# Shaping a minibinder for a cAMP-binding domain

The target was a Bacteroidota sequence described as the cAMP-binding domain of CRP or of a regulatory subunit of cAMP-dependent protein kinases.

Target sequence: MHELLHRYFQEKTDVDPATFETIRAYFEPKKVRRNEVLLSAGDVCRHHYFVTKGCIRIYTLTPEGQELTRYFTFEGKFGTALTSLIEQQPSFEFLQAIEKSEVLVIGRDDFFQLVDTVPQFNLIYRDMLEMAYITSQKRIYGLQGESALERLRWLMRYQPKIVSRLSNKVIASYLGVTPYTLSRLKTEL

Starting minibinder, 65 residues: ESFFDRFMKKLMKLDFISMLKAMLIFLDFLFNHYGKNNPEEIKEANKFLDYIFKKYKKKDKKKKK

Predicted complex (target, then binder):
């Protein structure tokens, strides 16, 4: 259950077994149904999630009610509404399992206690902030004219099986296009 | 002295984690407030933040050495 979490810390830090046992004790397993909403926009994010099976996405709604997916969190990765978690202000975003999923859950206070007291946990927090900034920048570059085809190619490079794993509707919401347009873009790969 | 100059001065006083948190919160605000309606202003703001991020990334690497 915590094997992927252990590997995550081993790959990013010099964690020893005793330190990892301290960390893992804060992470509670949870099974999540397909399409279950873990956080609704307008609510304050109180948890961080590490995906051990499945996929969680972060998305917003346009005023017209269209979904815009910002990020996909797959196995071996952390995902949450990080600015809401940090600031304890209402989130702009939803967190939703788009597959039947299994996650390890840590509460906000425990997360930041580990950040403050365990050097290896502080290192992964720094990495999380850096990656969140980079992904936020890529989202803005998409607004500035990066083509949907380029974004699709990048997504496929990052997660090669994503096209077969996720529905066209979900991928289209990430690219900011209709499912019809996505079907056309796939023929250009 | 422009708004960005004052903002930059405040960011440069922060440690790396605090700077990243401030920049992330600012980007979320920009995206949710200015999105598709202000692409030119978002582009300039993003270039400014990228410059700050690269400068801090270099500074942080020197501290680790």
């Amino acid at each position: 259950m915590h094997e992927l979490l252990h590997r995550y810390f081993q790959e990013k830090t010099d964690v020893d077994p005793a330190t990892f046992e301290t960390i893992r004790a804060y992470f509670e397993p949870k099974k999540v149904r397909r399409n279950e909403v873990l956080l609704s926009a307008g609510d304050v994010c109180r948890h961080h999630y590490f995906v051990t099976k499945g996929c969680i996405r972060i998305y917003t709604l346009t005023p017209e009610g269209q979904e815009l997916t910002r990020y996909f969190t797959f196995e071996g990765k952390f995902g949450t509404a990080l600015t809401s978690l940090i600031e304890q202000q209402p989130s702009f975003e939803f967190l939703q399992a788009i597959e039947k999923s299994e996650v390890l859950v840590i509460g906000r206070d425990d997360f930041f206690q580990l950040v403050d007291t365990v050097p290896q946990f502080n290192l992964i927090y720094r990495d999380m902030l850096e990656m969140a900034y980079i992904t936020s920048q890529k989202r803005i570059y998409g607004l500035q004219g990066e083509s949907a085809l380029e974004r699709l190619r990048w997504l496929m490079r990052y997660q090669p099986k994503i096209v077969s794993r996720l529905s066209n509707k979900v991928i289209a919401s990430y690219l900011g296009v209709t499912p019809y347009t996505l079907s056309r873009l796939k023929t250009e790969l | 002295e422009s708004f960005f100059d004052r903002f930059m001065k405040k960011l440069m006083k922060l440690d790396f984690i605090s700077m990243l948190k401030a920049m992330l919160i600012f980007l979320d605000f920009l995206f949710n407030h200015y999105g598709k309606n202000n692409p030119e202003e978002i582009k300039e703001a993003n270039k400014f933040l990228d410059y700050i991020f690269k400068k801090y990334k270099k500074k942080d690497k020197k501290k680790k050495k």

All structures and binding outcomes here were computed, and none was measured in the lab.

## Trial 1: Phe31→Met

With Phe31→Met in place, the binder was predicted to engage the target about as well as the starting design did. The start had no reliable placement on the target, so there were no earlier contacts to compare. Met31, in the binder's second helix, lay against target Ile140 and Leu143, a reasonable hydrophobic match that brought no clear advantage. The starting sequence remained the working design.

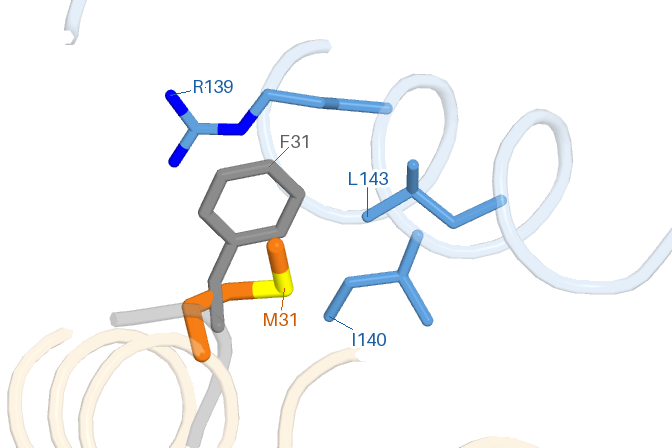
Phe31→Met near target Arg139, Ile140 and Leu143, with the old side chain in gray, the new one in orange and target residues in blue. Only one of the repeated predictions is pictured each time, with dashes for its possible hydrogen bonds; the text follows the consensus of the predictions, so the two can differ.

## Trial 2: Ile25→Lys

Here's the takeaway for Ile25→Lys: predicted binding improved. The binder now took up a defined position, with Lys25 in helix 2 resting against target Thr83. Lysine can pack through its carbon chain while leaving its charged tip in water, which may have suited this polar spot better than isoleucine did. Lys25 entered the working design.

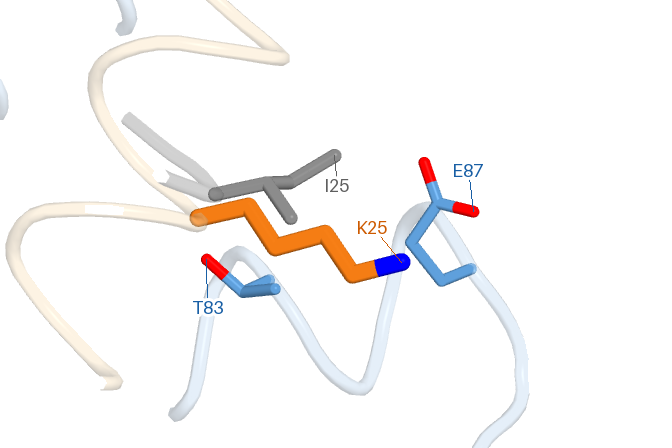
Ile25→Lys beside target Thr83 and Glu87.

## Trial 3: Lys36→Thr

The modeled complex suggested that Lys36→Thr loosened binding relative to the working design. Lys36 sat in a binder loop and made no consistent contact with the target, yet with threonine there the binder could no longer be placed reliably. The contacts did not explain the loss, and Lys36 stayed.

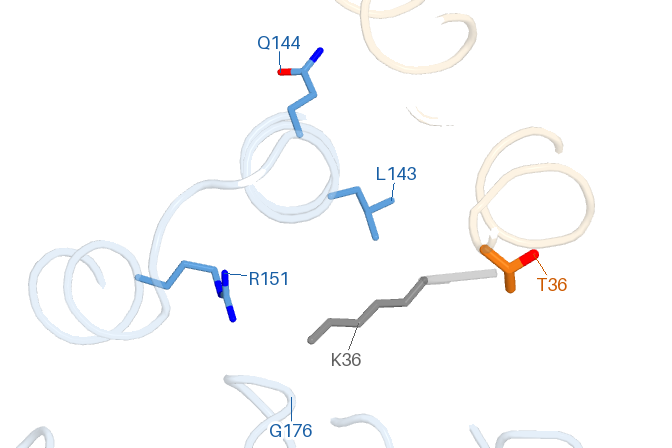
Lys36→Thr, shown with target Leu143, Gln144, Arg151 and Gly176.

## Trial 4: Asp28→Gly

Under Asp28→Gly, computed binding was worse. Asp28, in helix 2, had formed a salt bridge with target Arg70 and a hydrogen bond to Thr83, despite lying near the target's similarly charged Glu93. The glycine variant had no dependable binding position. Glycine has no side chain to make those bonds and also tends to destabilize helices, so either effect could have contributed. Asp28 was retained.

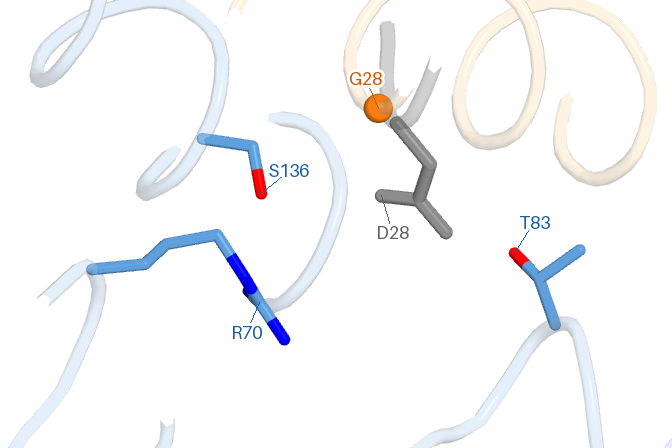
Asp28→Gly with target Arg70, Thr83 and Ser136.

## Trial 5: Leu20→Phe

The Leu20→Phe variant showed essentially unchanged predicted binding. Leu20, in helix 2, had leaned on target Leu129 and Glu130. The larger phenylalanine kept those partners and reached target Tyr133, while binder Ile17 picked up target Tyr125. The extra contact earned nothing, perhaps because leucine already covered this patch adequately, and the working design kept Leu20.

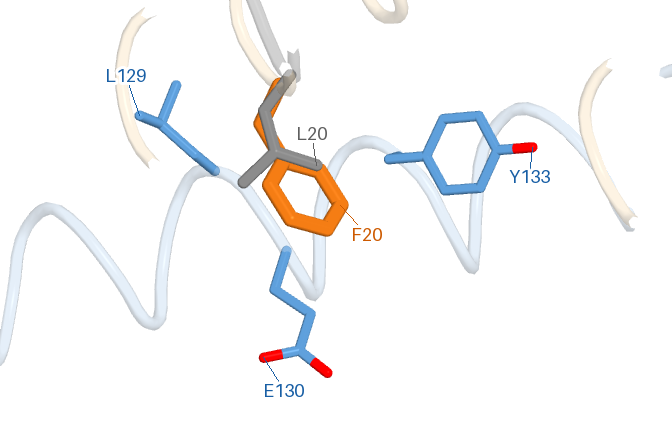
Leu20→Phe beside target Leu129, Glu130 and Tyr133.

## Trial 6: Asp50→Asn

With Asp50→Asn in place, modeled binding was about as good as the working design's. Asp50, in the binder's third helix, had made a backbone hydrogen bond to target Tyr133, whereas Asn50 only grazed Tyr133 and Gln137. Neither that bond nor the negative charge seemed decisive at this stage. The mutation was set aside.

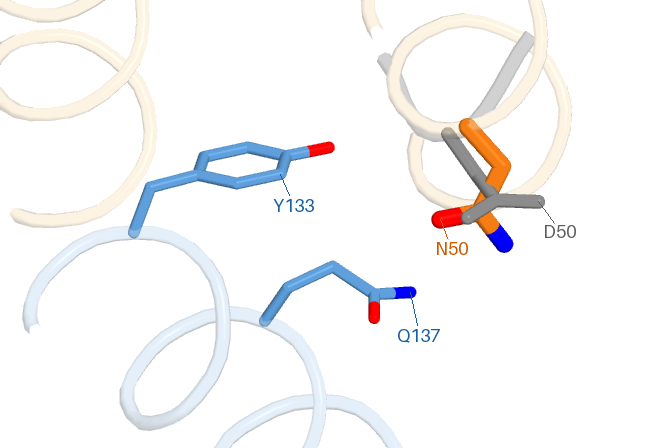
Asp50→Asn near target Tyr133 and Gln137.

## Trial 7: Asn32→Lys

The takeaway for Asn32→Lys was that predicted binding improved. Both side chains at this helix 2 position touched target Phe92, and after the change binder Asp28 met that ring too. Lysine's long chain may have fitted the aromatic surface better, and its positive charge may have suited the neighboring target Glu93, although no salt bridge appeared. Lys32 was carried forward.

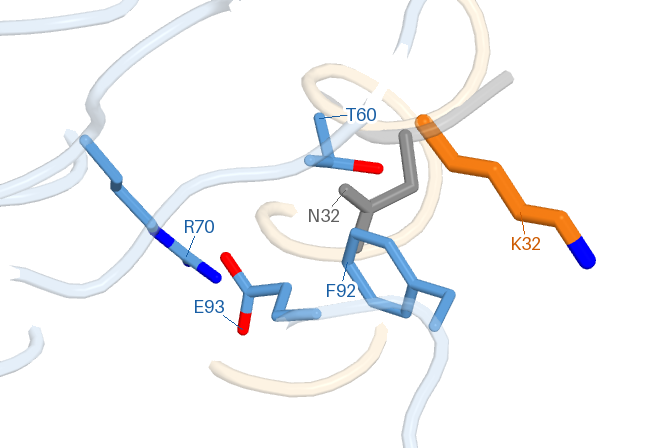
Asn32→Lys with target Thr60, Arg70, Phe92 and Glu93.

## Trial 8: Asn46→Ala/Phe53→Tyr

The modeled complex suggested that Asn46→Ala/Phe53→Tyr tightened binding. Both positions lay in helix 3. Ala46 preserved the backbone hydrogen bond to target Gln137 but gave up asparagine's packing against Gln137 and Tyr141. Tyr53 stayed against target Glu130 and Tyr133, lost touch with Ile134 and added a hydrogen bond to Glu130. Elsewhere, binder Lys36 met target Pro63.

Tyrosine's hydroxyl offers an acidic neighbor a partner that phenylalanine cannot, which was a plausible source of the gain. The mutations were tested together, however, so neither could be credited alone. Both joined the working design.

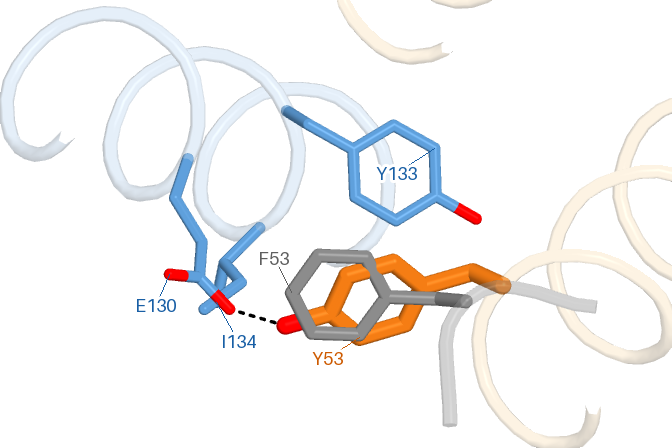
Phe53→Tyr beside target Glu130, Tyr133 and Ile134.

## Trial 9: Ile42→Thr

Under Ile42→Thr, predicted binding was largely unaffected. Threonine sat against target Gln144 just as isoleucine had, and binder Ala46 gained contact with target Tyr141. Both side chains branch close to the backbone, and that shared shape may have been enough at this helix 3 position. Ile42 stayed.

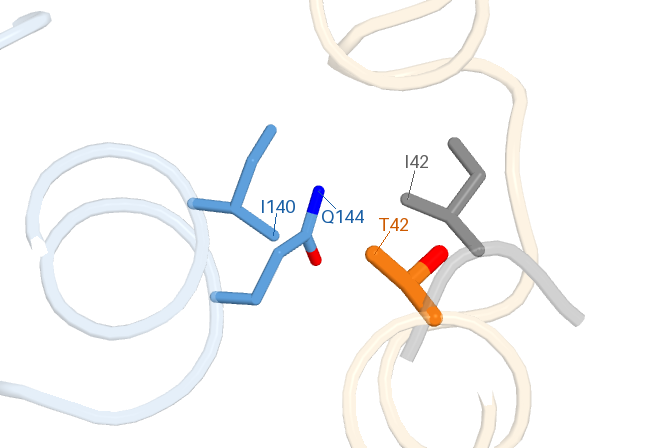
Ile42→Thr near target Ile140 and Gln144.

## Trial 10: Tyr34→Ile

The Tyr34→Ile variant showed better computed binding. From its binder loop, Tyr34 had touched target Leu68 and Leu143, while Ile34 touched only Leu143. The contacts alone did not account for the improvement, though a compact side chain may have been easier to accommodate than a large ring. Ile34 was adopted.

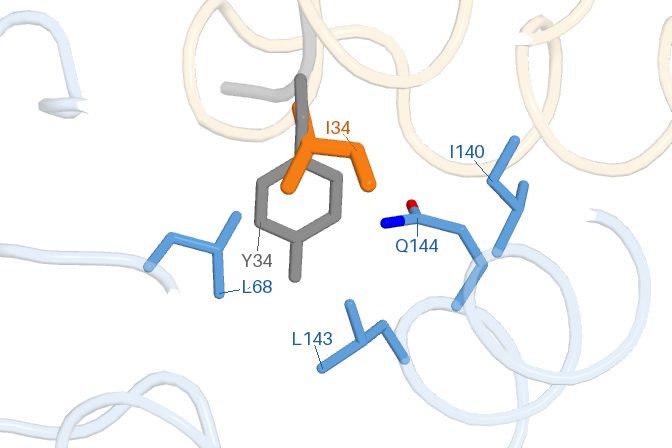
Tyr34→Ile among target Leu68, Ile140, Leu143 and Gln144.

## Trial 11: Ile34→Thr

With Ile34→Thr in place, the binder was expected to hold the target about as well as the working design. Thr34 traded isoleucine's contact with target Leu143 for one with Leu68 and a hydrogen bond to Gln144. Around target Tyr133, binder Leu20 gained contact, Leu49 exchanged packing for a backbone hydrogen bond, and Asp50 lost a hydrogen bond. Binder Tyr53 also reached target Ile134.

These shifts apparently balanced out, consistent with position 34 accepting a compact side chain of either polarity. The working design kept Ile34.

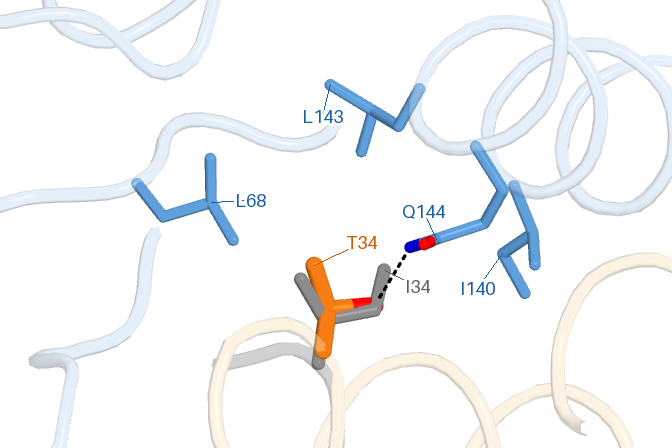
Ile34→Thr among target Leu68, Ile140, Leu143 and Gln144.

## Trial 12: Leu27→Phe

Here's the takeaway for Leu27→Phe: predicted binding deteriorated sharply. Both residues at this helix 2 position nestled against target Tyr133, Ser136, Gln137 and Ile140, but the surrounding interface shifted. Binder Ile17 lost target Tyr125, and binder Ala46 lost its backbone hydrogen bond to target Gln137. Binder Leu49 swapped packing against target Tyr133 for a backbone hydrogen bond.

New contacts from binder Leu20 to target Tyr133 and from binder Asp50 to target Gln137 did not compensate. The rigid ring was probably too bulky for this site and disturbed how the helices sat. The mutation was dropped.

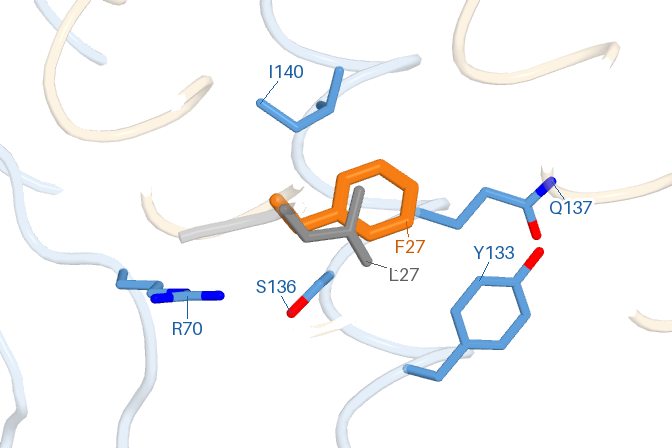
Leu27→Phe with target Arg70, Tyr133, Ser136, Gln137 and Ile140.

## Trial 13: Lys32→Glu

The modeled complex suggested that Lys32→Glu weakened binding. Glu32 still lay against target Phe92, and binder Lys25 gained contact with target Thr83, so lost packing was not the obvious cause. Charge was a likelier one, since the mutation added an acid to a region already holding target Glu93 and binder Asp28. That reading also fitted lysine's earlier advantage over asparagine. Lys32 stayed.

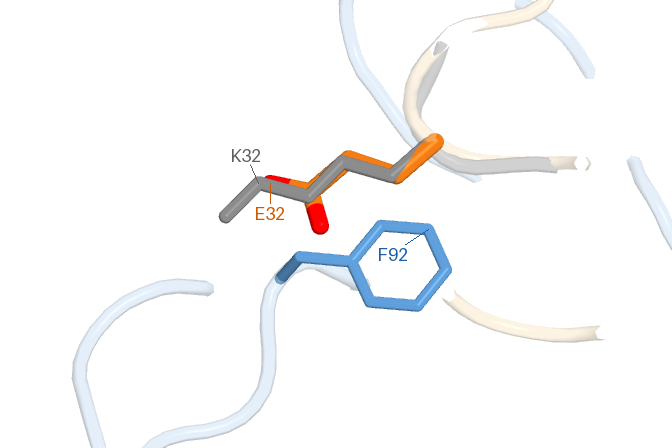
Lys32→Glu beside target Phe92.

## Trial 14: Phe31→Glu/Ile42→Lys

Under Phe31→Glu/Ile42→Lys, computed binding was worse. Phe31 had been in contact with target Leu68, Arg70, Phe92 and Leu143. Glu31 instead formed salt bridges with target Arg70 and Arg139 and touched Ile140. Lys42 lost isoleucine's contact with target Gln144 and merely brushed Ile140, which also gained binder Ala46 as a partner and lost binder Leu27.

Salt bridges may not have repaid the cost of pulling a charge out of water into a partly hydrophobic site, but the lysine could also have been responsible. Neither mutation was kept.

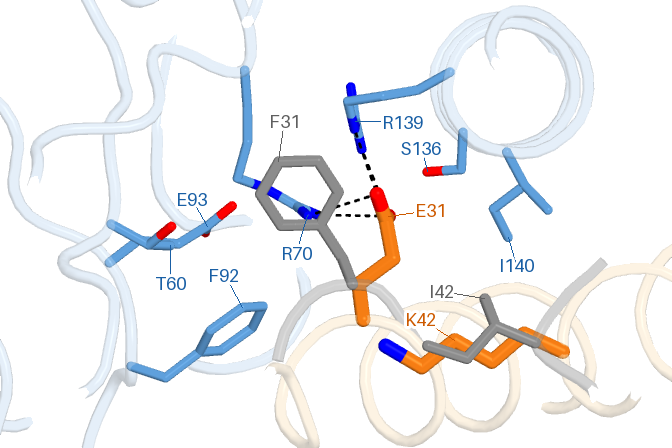
Phe31→Glu/Ile42→Lys with target residues including Arg70, Phe92, Arg139 and Ile140.

## Trial 15: Leu30→Ile/Tyr53→Met

The Leu30→Ile/Tyr53→Met variant showed much poorer predicted binding. In helix 2, Ile30 maintained leucine's contact with target Ile140. Met53 still touched target Tyr133 but lost both the hydrogen bond and the packing with Glu130, while binder Asp60 gained a salt bridge to target Arg126.

Losing the hold on Glu130 was the most visible explanation. Isoleucine is also less favorable than leucine in a helix, though, and the trial could not separate these effects. Leu30 and Tyr53 remained.

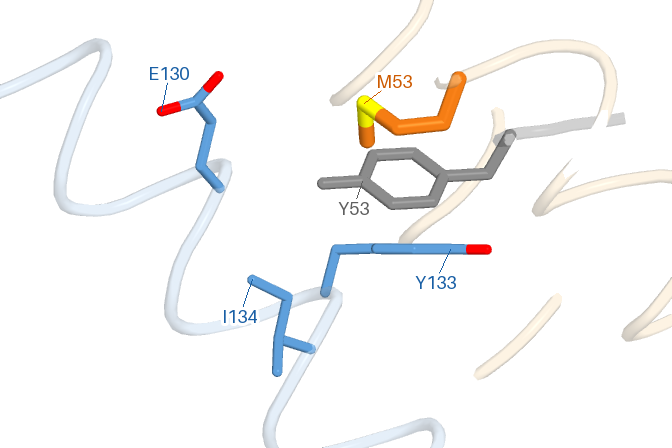
Tyr53→Met beside target Glu130, Tyr133 and Ile134.

## Trial 16: Leu27→Gln/Lys43→Leu

With Leu27→Gln/Lys43→Leu in place, the binder was predicted to engage the target better than the working design did. Gln27 kept leucine's packing against target Tyr133, Ser136 and Ile140, and formed hydrogen bonds to Gln137 and the backbone of Tyr133. In helix 3, Leu43 lay against target Tyr141 and Gln144, as lysine had. Binder Asp28 gained packing against target Thr83, and binder Ile34 and Pro39 both reached target Gln144.

Slender, flexible glutamine may have satisfied polar groups in a site that phenylalanine had seemed to crowd. Leucine may also have offered target Tyr141 a better hydrophobic surface. Their separate contributions were unknown, and both were carried forward.

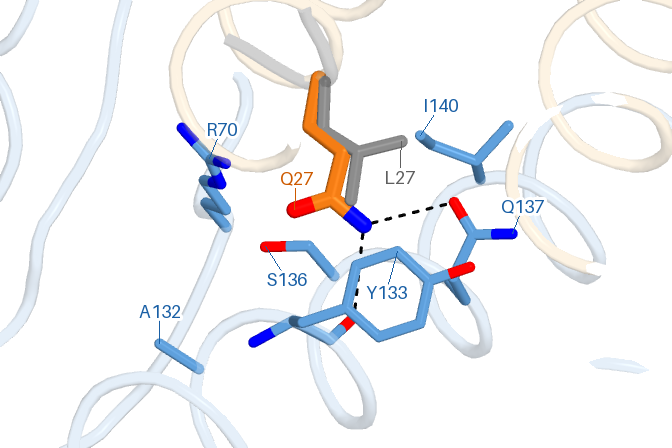
Leu27→Gln with target Arg70, Ala132, Tyr133, Ser136, Gln137 and Ile140.

## Trial 17: Asp28→Pro

The takeaway for Asp28→Pro was a steep fall in predicted binding. Pro28 made no lasting target contact, forfeiting aspartate's salt bridge to Arg70, hydrogen bond to Thr83 and packing against Thr83 and Phe92. Next door, binder Gln27 lost its hold on target Tyr133 and gained a hydrogen bond to Ser136, while binder Lys21 moved from target Tyr125 to Leu129.

Proline cannot donate the backbone hydrogen bond that a helix needs, so it probably distorted helix 2 as well as removing the acid. Asp28 was retained.

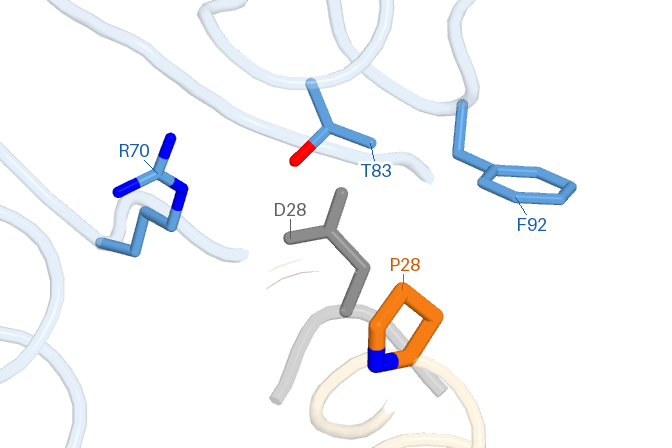
Asp28→Pro with target Arg70, Thr83 and Phe92.

## Trial 18: Lys36→Thr

The modeled complex suggested that Lys36→Thr left binding about the same. Threonine touched target Pro63 as lysine had, although binder Phe16 lost contact with target Arg126. The same mutation had hurt in trial 3, so the changes adopted since then may have made the binder's placement less sensitive to this loop. Lys36 stayed.

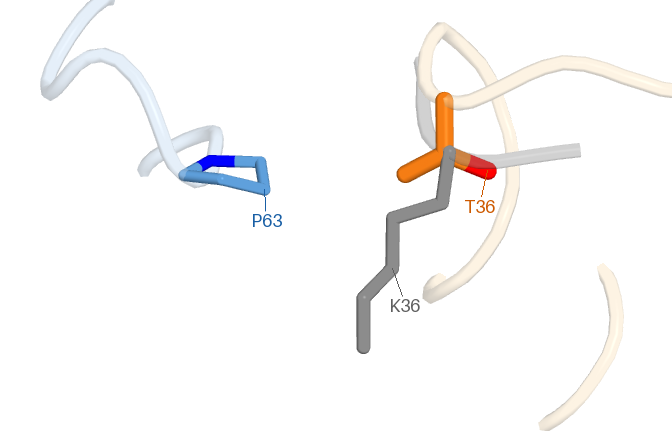
Lys36→Thr beside target Pro63.

## The final design

The best design was the one from trial 16, carrying Ile25→Lys/Leu27→Gln/Asn32→Lys/Tyr34→Ile/Lys43→Leu/Asn46→Ala/Phe53→Tyr. Its predicted binding was far better than the start's, and its interface was modeled with confidence.

Final sequence: ESFFDRFMKKLMKLDFISMLKAMLKFQDFLFKHIGKNNPEEILEAAKFLDYIYKKYKKKDKKKKK

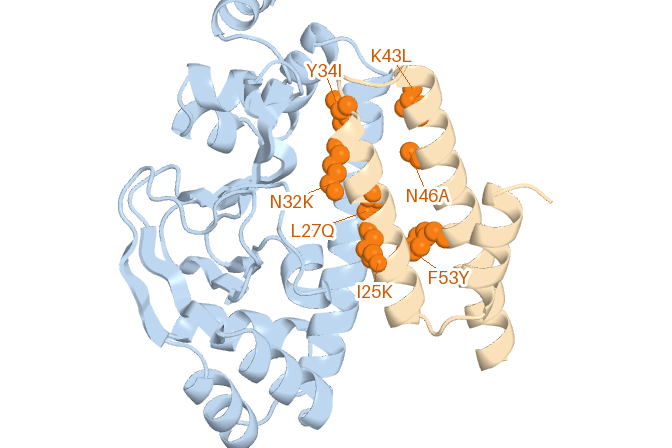
The final complex, with the target in pale blue, the binder in pale orange and side chains that differ from the start as orange spheres.

## What this target wants from a binder

The predictions favored a binder whose second and third helices covered the target's helical stretch from Tyr125 to Gln144. On helix 2, they favored an aspartate at position 28 to pair with target Arg70 and Thr83, and a lysine at 32 against target Phe92. Lysine also beat isoleucine at 25, finishing against target Glu87. Hydrophobic binder residues at 16, 17, 20, 23, 24, 30 and 31 supplied much of the packing, though several were never varied.

The best model placed glutamine at binder position 27, hydrogen bonded to target Tyr133 and Gln137, and tyrosine at 53, bonded to target Glu130. These arrived with Leu43 and Ala46 respectively, so the evidence supported each pair as a unit. Binder Asp50 added hydrogen bonds, while Lys57 and Asp60 formed salt bridges to target Glu130 and Arg126 respectively. At binder loop position 34, the predictions favored a compact side chain, with isoleucine and threonine doing about equally well.

The predictions argued against a bulky ring at binder position 27, glycine or proline at 28, and an acid at 32. They also disfavored Glu31 combined with Lys42, and Ile30 combined with Met53. Overall, they favored side chains that matched the local space and charge while suiting a helix, and an added contact or salt bridge was no guarantee of better predicted binding.